Mutational analysis of a nanobody designed against a PIN domain nuclease

The target was a PIN domain nuclease from the TACK group of archaea. Its site was a largely helical surface on which aromatic and aliphatic side chains lay among serines and charged residues.

Target sequence: MKRVVSDASVVVKWFIQEEYSDKALKLRDMHVNGEIYVTAPELLPFEVLNALKYSGLFSLEELKMASISLSSYGIELHSLKGKLAEKALEIAVERDITVYDAAYIALAQELNTILYTADRRLIRKIGKEYSEIVLHISKIP

Starting nanobody (VHH) sequence: QVQLQESGGGLVQAGGSLRLSCAASGSISGLDPRGWYRQAPGKQREFVAISVLDLTKYAGSVKGRFTISRDNAKNTVYLQMNSLEPEDTAVYYCNVFKRPRLYWGQGTQVTVSA

Structure prediction before any mutation:
């Protein structure tokens, strides 16, 4: 069983048609089919729902349906505590990024897997040290 | 674009059963949340049931009496309503969330007589 980490920049594309939605939906379909398992910090639903709300594309009833849909996918959520929190803080300080972003990277390290993201600014800021761990969603096989 | 048409409503005696159907004009997948809502005269529309993937939820007032189901090959959502009570009298609406839009049917009247 193969786990990967995904952040809100990818998961939002499961709900909004944007650049790389085809790749993001491929990841969603692999997860639903049991070919791969998407994981994330518990922060993920907050970030996704906030992004959908501010997109202006959804009525309140549509946002509620999106929340139910997101819950139904069964993304494995991890609490930011203990060794995971320590790893996230080390990354955040070392690379001068937010703890929010660092949590996703720390989880990928903890699970010995890849973080898929659509956030090119994060990829540039985290640098070459993390280039085999933090990949753009376009690189999904 | 999805168009939804409910059927199966009508007049029924308390304790009786009805099965509502909701036919969709477009393709609906297991990934698209689908549900039933109802509106009694003078009241706001209220949640009855919803289904998506392995997730199914019911309003407390109907749990154990109503069952939502679907036939994806027929693009149809069902609501089996058992042990009906006069308080279940309402117009029943189906809906489907097919990202990013929520689509509603026109409604079907259910009237439960004492």
């Amino acid at each position: 069983m193969k786990r990967v980490v995904s952040d809100a920049s990818v998961v939002v594309k499961w709900f909004i048609q944007e650049e790389y939605s085809d790749k993001a939906l491929k990841l969603r379909d692999m997860h639903v089919n049991g070919e791969i398992y998407v994981t994330a910090p518990e922060l993920l639903p907050f970030e996704v729902l906030n992004a959908l709300k501010y997109s202006g594309l959804f009525s309140l009833e549509e946002l509620k349906m999106a929340s139910i849909s997101l819950s139904s996918y069964g993304i494995e959520l991890h609490s930011l505590k203990g060794k995971l929190a320590e790893k996230a803080l080390e990354i955040a300080v070392e690379r001068d990024i937010t703890v929010y972003d660092a949590a996703y990277i720390a989880l990928a390290q903890e699970l010995n897997t890849i973080l898929y993201t659509a956030d090119r600014r994060l990829i540039r800021k985290i640098g070459k040290e993390y280039s085999e761990i933090v990949l753009h969603i376009s690189k999904i096989p | 674009q999805v168009q939804l048409q409910e059927s199966g409503g009508g007049l029924v005696q308390a304790g009786g059963s009805l099965r509502l159907s909701c036919a969709a004009s477009g393709s609906i997948s297991g990934l698209d949340p689908r549900g039933w809502y109802r509106q009694a005269p003078g009241k706001q529309r209220e949640f009855v049931a919803i289904s998506v993937l392995d997730l199914t939820k019911y309003a407390g007032s109907v749990k154990g009496r109503f069952t939502i189901s679907r036939d994806n090959a027929k693009n149809t959502v069902y609501l089996q309503m058992n042990s009906l009570e006069p308080e279940d009298t309402a117009v029943y609406y189906c809906n489907v969330f097919k990202r990013p839009r929520l689509y509603w049917g026109q409604g079907t009247q259910v009237t439960v007589s004492a």

All structures and effects on binding were computed, not measured. Residues were numbered sequentially along each chain, without an antibody numbering scheme. Every mutation was made in the nanobody, and each mutant was compared with the parent sequence, the best design at that point.

1. The first mutant combined I to V at position 28 in CDR1 with P to S at position 100 and L to I at position 102 in CDR3. I28 had no stable contact, P100 lay against target F58, and L102 touched target E61, E62 and M65, its backbone hydrogen-bonding to E62. Predicted affinity was essentially unchanged, and the parent sequence was retained. S100 and I102 kept their predecessors' contacts, which may explain the tolerance. Elsewhere, nanobody Y37 gained a hydrogen bond to target E61, and R99 left target L25 and R28 for the backbone of K13.

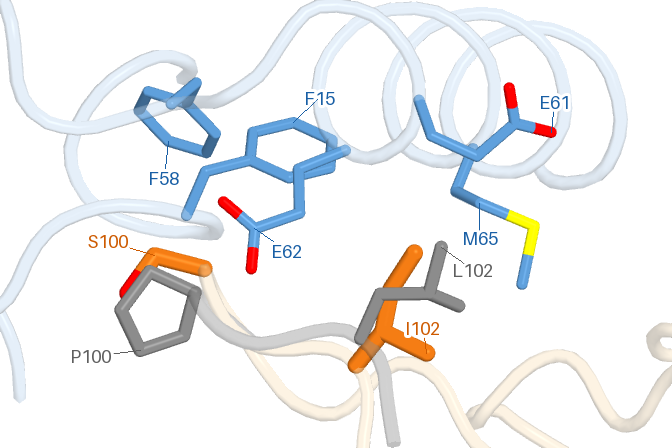
L102I and P100S are shown near target F58, E61, E62 and M65, with old side chains in gray, new ones in orange and target residues in blue. In every panel, a dashed line is a polar contact in that particular model; only those that persist from model to model count as bonds in the text.

2. Three CDR3 mutations came together: R to W at position 99, P to A at position 100 and L to I at position 102. R99 had rested on target F15 and L25, close to R28, while P100 met F58 and L102 met E61, E62 and M65. This mutant was a poorer predicted binder and was set aside. W99 touched target Q17 and L25 but not F15, while A100 and I102 preserved the old contacts. Losing F15 may have mattered, although no mutation was isolated.

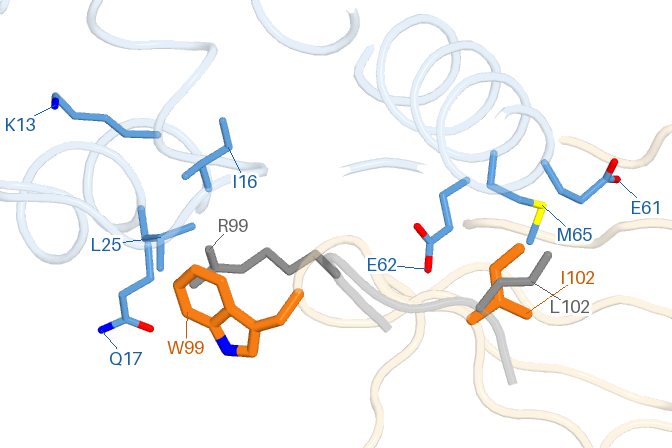
R99W and L102I are shown with target Q17, L25, E61, E62 and M65.

3. In CDR2, L to K at position 55 replaced a leucine that lay against target S72. Predicted affinity fell sharply, and the mutation was dropped. No reliable complex could be modelled, so the contacts offered no explanation, though a charge may be costly to accommodate at this spot.

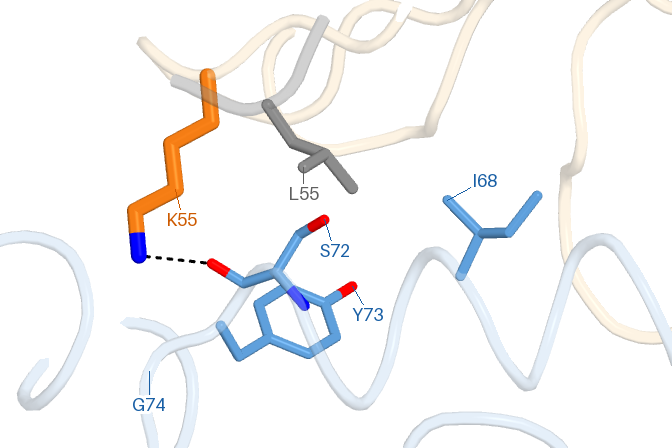
L55K is shown beside target I68, S72 and Y73.

4. The mutation R to L at position 99 exchanged the arginine that touched target F15 and L25 and lay near R28. Predicted affinity rose, and this mutant became the parent sequence. L99 kept the contact with F15. The likely benefit was the removal of repulsion between two positive side chains, with a nonpolar partner still in place for the target's ring.

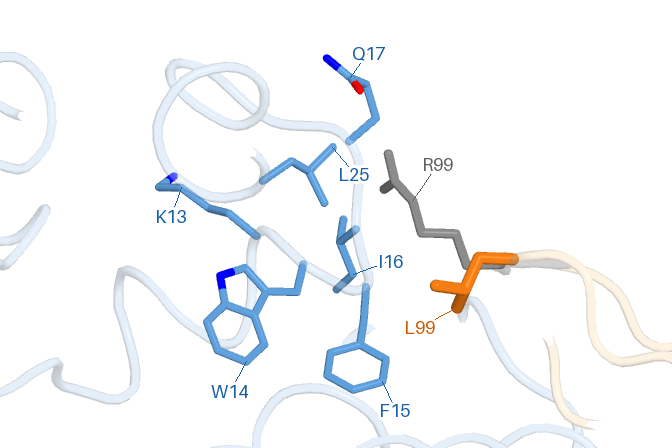
R99L is shown among target W14, F15, I16 and L25.

5. L to N at position 55 altered the leucine resting on target S72. The mutant was predicted to bind worse and was not kept. N55 formed a hydrogen bond to the backbone of S72, but nanobody L53 lost its contact with that serine. Together with the lysine result, this suggested that nonpolar packing was worth more here than a polar interaction.

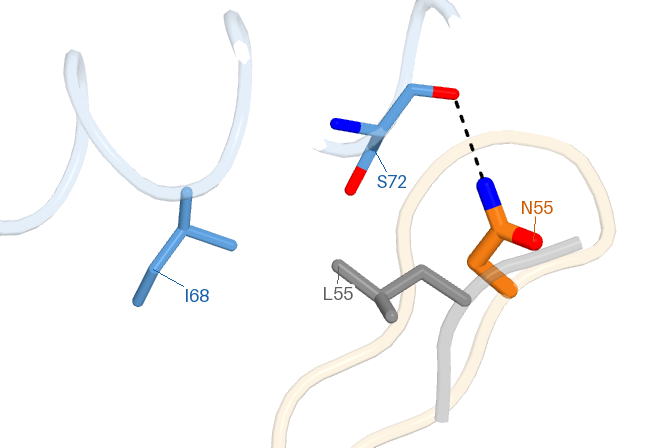
L55N is shown with target I68 and S72.

6. The next mutant carried L to S at position 31, T to I at position 56 and P to A at position 100. L31 in CDR1 had sat against target V32 and Y73, T56 had no lasting contact, and P100 touched target F58. It was a much poorer predicted binder, leaving the parent sequence in place. Its placement on the target was uncertain. Serine may have left the V32 and Y73 patch uncovered, but the three effects could not be separated.

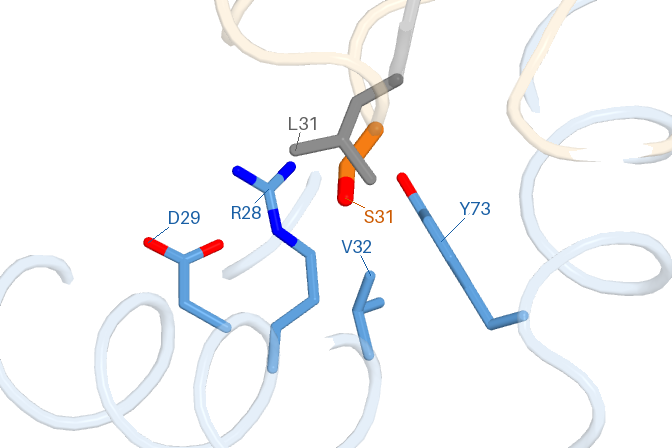
L31S is shown near target R28, V32 and Y73.

7. R to K at position 101 changed an arginine that formed a salt bridge with target E62 and a hydrogen bond to the backbone of target L57. Predicted affinity fell, so arginine stayed. K101 made neither interaction and only grazed E62. In this arrangement, lysine's single amino group probably could not span the two partners reached by the broader guanidinium group.

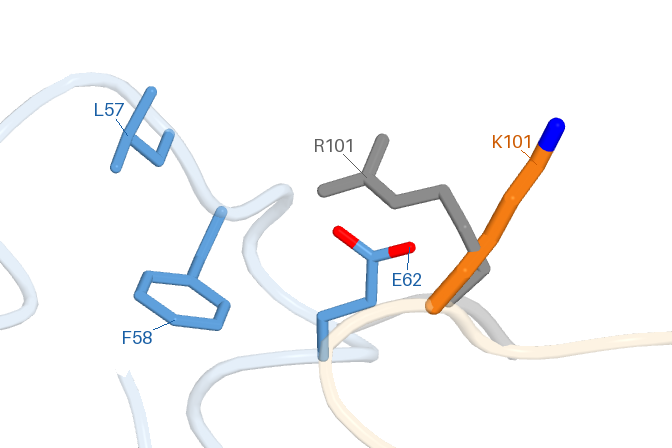
R101K is shown with target L57, F58 and E62.

8. L to F at position 31 enlarged the residue facing target V32 and Y73. The result was a better predicted binder, and the parent sequence now carried both F31 and L99. F31 retained both contacts and reached target R28, while nanobody F97 gained contact with target F58. The aromatic ring probably covered this patch more fully than leucine had.

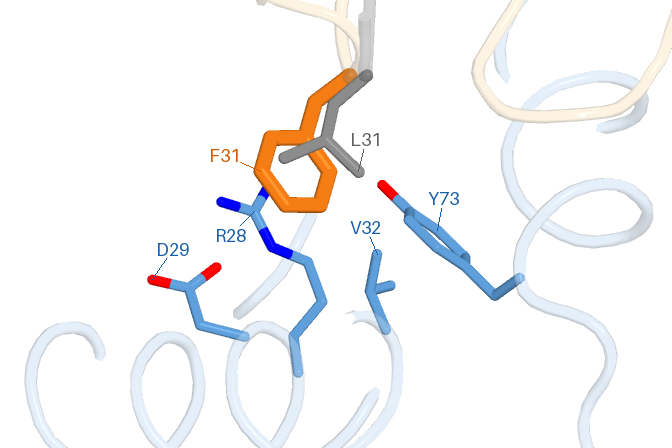
L31F is shown beside target R28, D29, V32 and Y73.

9. L to I at position 102 was then made alone. The leucine had touched target E62 and M65 and hydrogen-bonded to E62 through its backbone. The mutant was predicted to bind far worse and was discarded. No dependable binding geometry emerged to explain why. Since mutant 1 had tolerated I102, the cost of branching nearer the backbone apparently depended on the surrounding sequence.

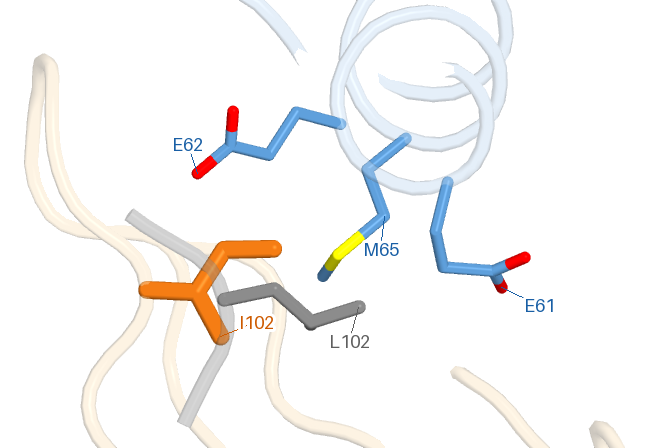
L102I is shown with target E61, E62 and M65.

10. P to S at position 100 replaced the proline lying against target F58. A large fall in predicted affinity followed, and proline was retained. The complex could not be modelled with confidence. Proline's rigidity may have helped to shape this version of CDR3, although serine had been tolerated in the different context of mutant 1.

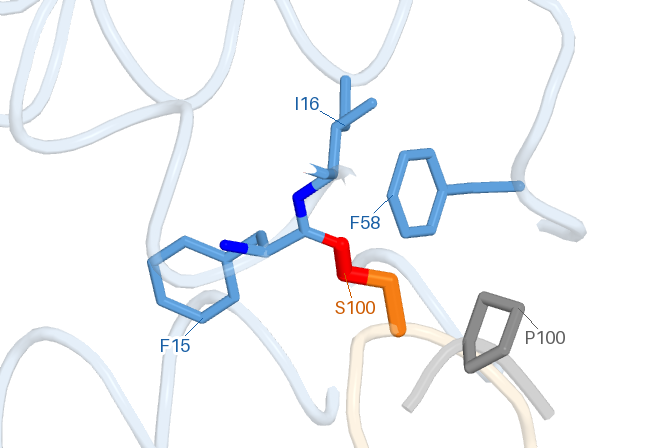
P100S is shown near target F15, I16 and F58.

11. F to L at position 31, I to F at position 50 and F to S at position 97 altered all three CDRs. On the target, F31 had contacted R28, V32 and Y73, I50 had met M65 and I68, and F97 had covered F58, E62, M65 and A66. Predicted affinity fell steeply, and none was carried forward. No clear binding mode was found. Reversing the favorable mutation at position 31 probably contributed, and the other two may have disturbed packing around target M65.

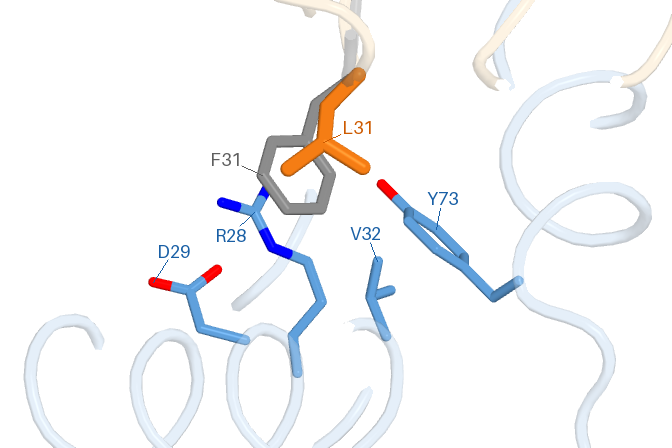
F31L is shown near target R28, V32 and Y73, with the mutant superimposed on the earlier design's pose.

12. L to W at position 99 put a larger side chain where leucine touched target F15. This mutant was a far poorer predicted binder and was rejected. Its contacts could not be assigned reliably. The indole may have been hard to accommodate with the rest of this CDR3 unchanged.

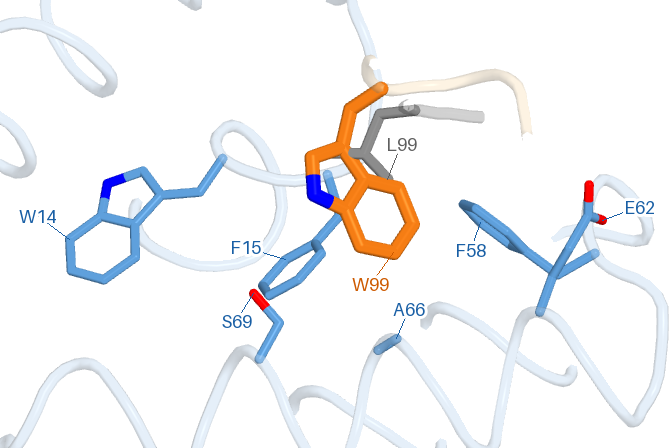
L99W is shown among target F15, F58, A66 and S69.

13. R to N at position 101 replaced the arginine linking target E62 and the L57 backbone. The mutant was predicted to bind much worse, so the parent sequence stood. Although there was no trustworthy model to inspect, a short, neutral asparagine could not have kept the salt bridge on which this version of the loop seemed to rely.

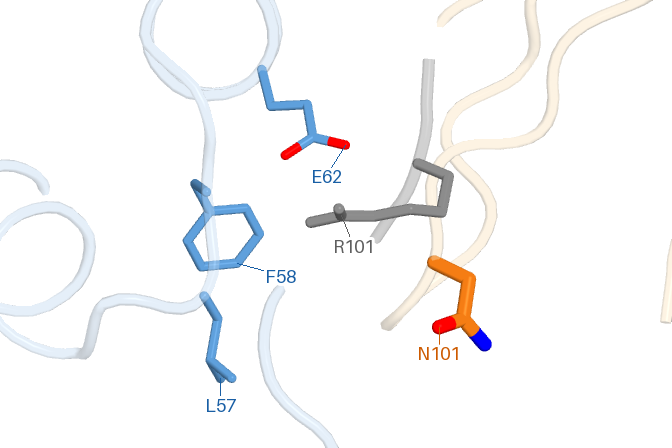
R101N is shown beside target L57, F58 and E62.

14. V to Q at position 52 was combined with P to Q at position 100 and L to V at position 102. V52 had touched target S72, P100 target F58, and L102 target E62 and M65. Predicted affinity fell markedly, and the combination was abandoned. The nanobody had no well-defined position on the target. Three nonpolar residues had become polar or smaller, but the loss could not be traced to any one of them.

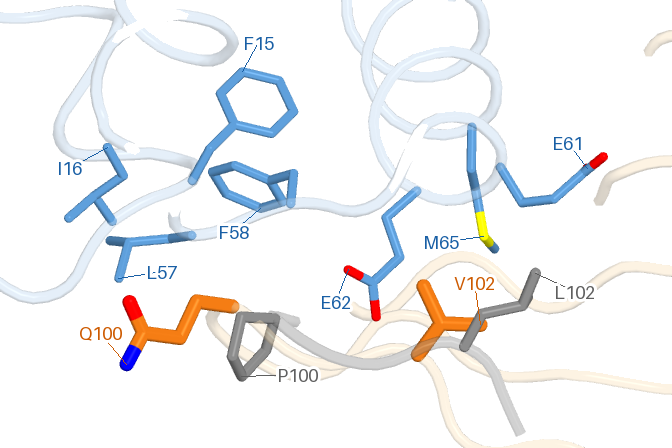
P100Q and L102V are shown with target F58, E61, E62 and M65.

15. Another mutant joined F to R at position 97, L to V at position 99 and P to D at position 100. F97 had contacted target F58, E62, M65 and A66, with L99 on F15 and P100 on F58. It was predicted to bind far worse and was not adopted. No convincing complex was obtained. Placing two charges against a largely nonpolar patch was a plausible but unproven cause.

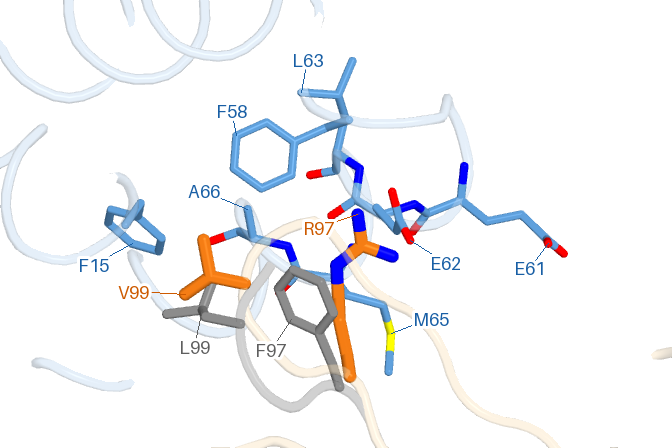
F97R and L99V are shown near target F15, F58, E62 and M65, with the mutant overlaid on the earlier design's pose.

16. L to W at position 99, R to K at position 101 and L to I at position 102 were made together. L99 had touched target F15, R101 had engaged L57 and E62, and L102 had met E62 and M65. Predicted affinity rose, and all three entered the parent sequence. The nanobody shifted on the target. W99 now lay against target F15, F58, M65, A66 and S69, hydrogen-bonding to S69 and, through its backbone, to R28. K101 had no stable contact, I102 touched only target E62, and framework Y37 hydrogen-bonded to target E61. F31 traded target R28 for S72, while I50 and V52 lost target I68 and S72, respectively. Each mutation alone had lowered predicted affinity, so together they probably permitted a different fit, in which burying tryptophan outweighed losing the salt bridge.

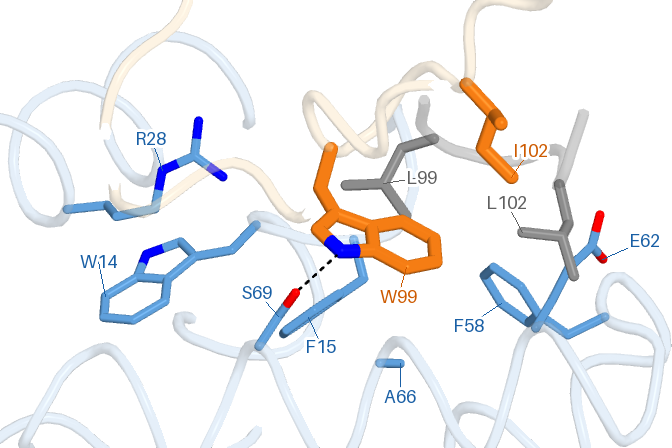
L99W and L102I are shown among target F15, R28, F58, E62 and S69.

17. S to T at position 29 and G to K at position 30 accompanied P to S at position 100. Neither CDR1 residue had a persistent contact, whereas P100 now rested on target F15, I16 and L25. The mutant was a poorer predicted binder and was not retained. The nanobody moved again, leaving S100 against target F58, K30 just brushing target V32 and N33, and T29 without a partner. F31 and I50 gained some contacts, but W99 lost its backbone hydrogen bond to target R28. That loss and the removal of proline from its nonpolar patch may have contributed, though the mutations were not separated.

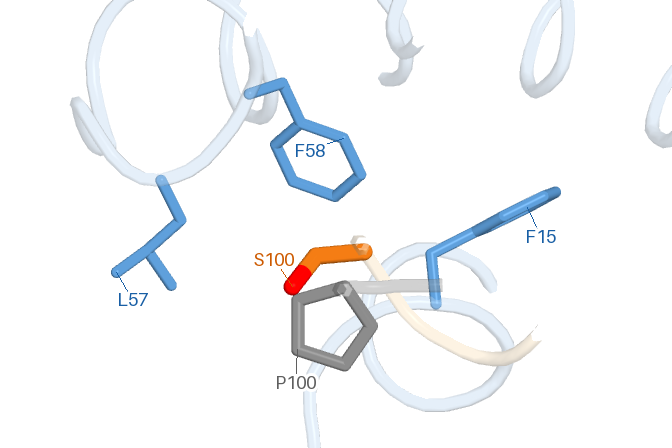
P100S is shown with target F15, L57 and F58, with the old nanobody superimposed on the new pose.

The best design was mutant 16, which differed from the start by L to F at position 31, R to W at position 99, R to K at position 101 and L to I at position 102. It was a far better predicted binder than the starting nanobody, and its interface was modelled with confidence.

Final sequence: QVQLQESGGGLVQAGGSLRLSCAASGSISGFDPRGWYRQAPGKQREFVAISVLDLTKYAGSVKGRFTISRDNAKNTVYLQMNSLEPEDTAVYYCNVFKWPKIYWGQGTQVTVSA

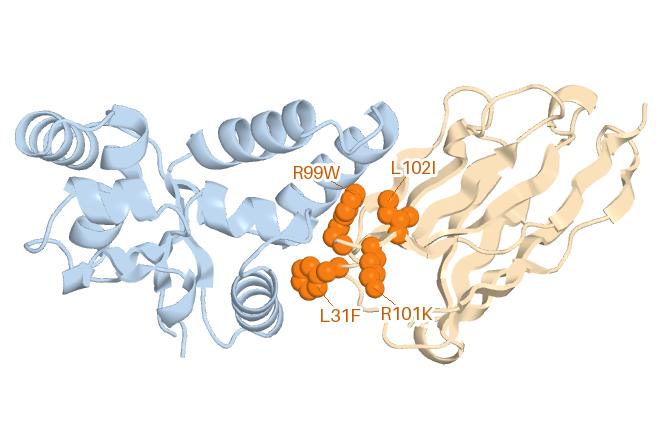
The whole final complex is shown with the target in pale blue, the nanobody in pale orange and the side chains that differ from the start as orange spheres.

Overall, the predictions favored a mainly nonpolar interface with aromatic residues at positions 31 and 99. F31 covered target V32, S72 and Y73, while W99 filled the region around target F15, F58, M65 and S69, with P100 alongside on F15, I16 and L25. Nanobody F47, I50 and F97 surrounded target M65, L53 met target S72, and Y37 supplied a hydrogen bond to target E61.

The preferred CDR3 residues depended on one another. With leucine at position 99, the predictions favored L102 and an R101 salt bridge to target E62, whereas tryptophan was favored only in company with K101 and I102. They argued against arginine at position 99 near target R28, against polar or charged residues at position 55 and, in most contexts, against replacing P100.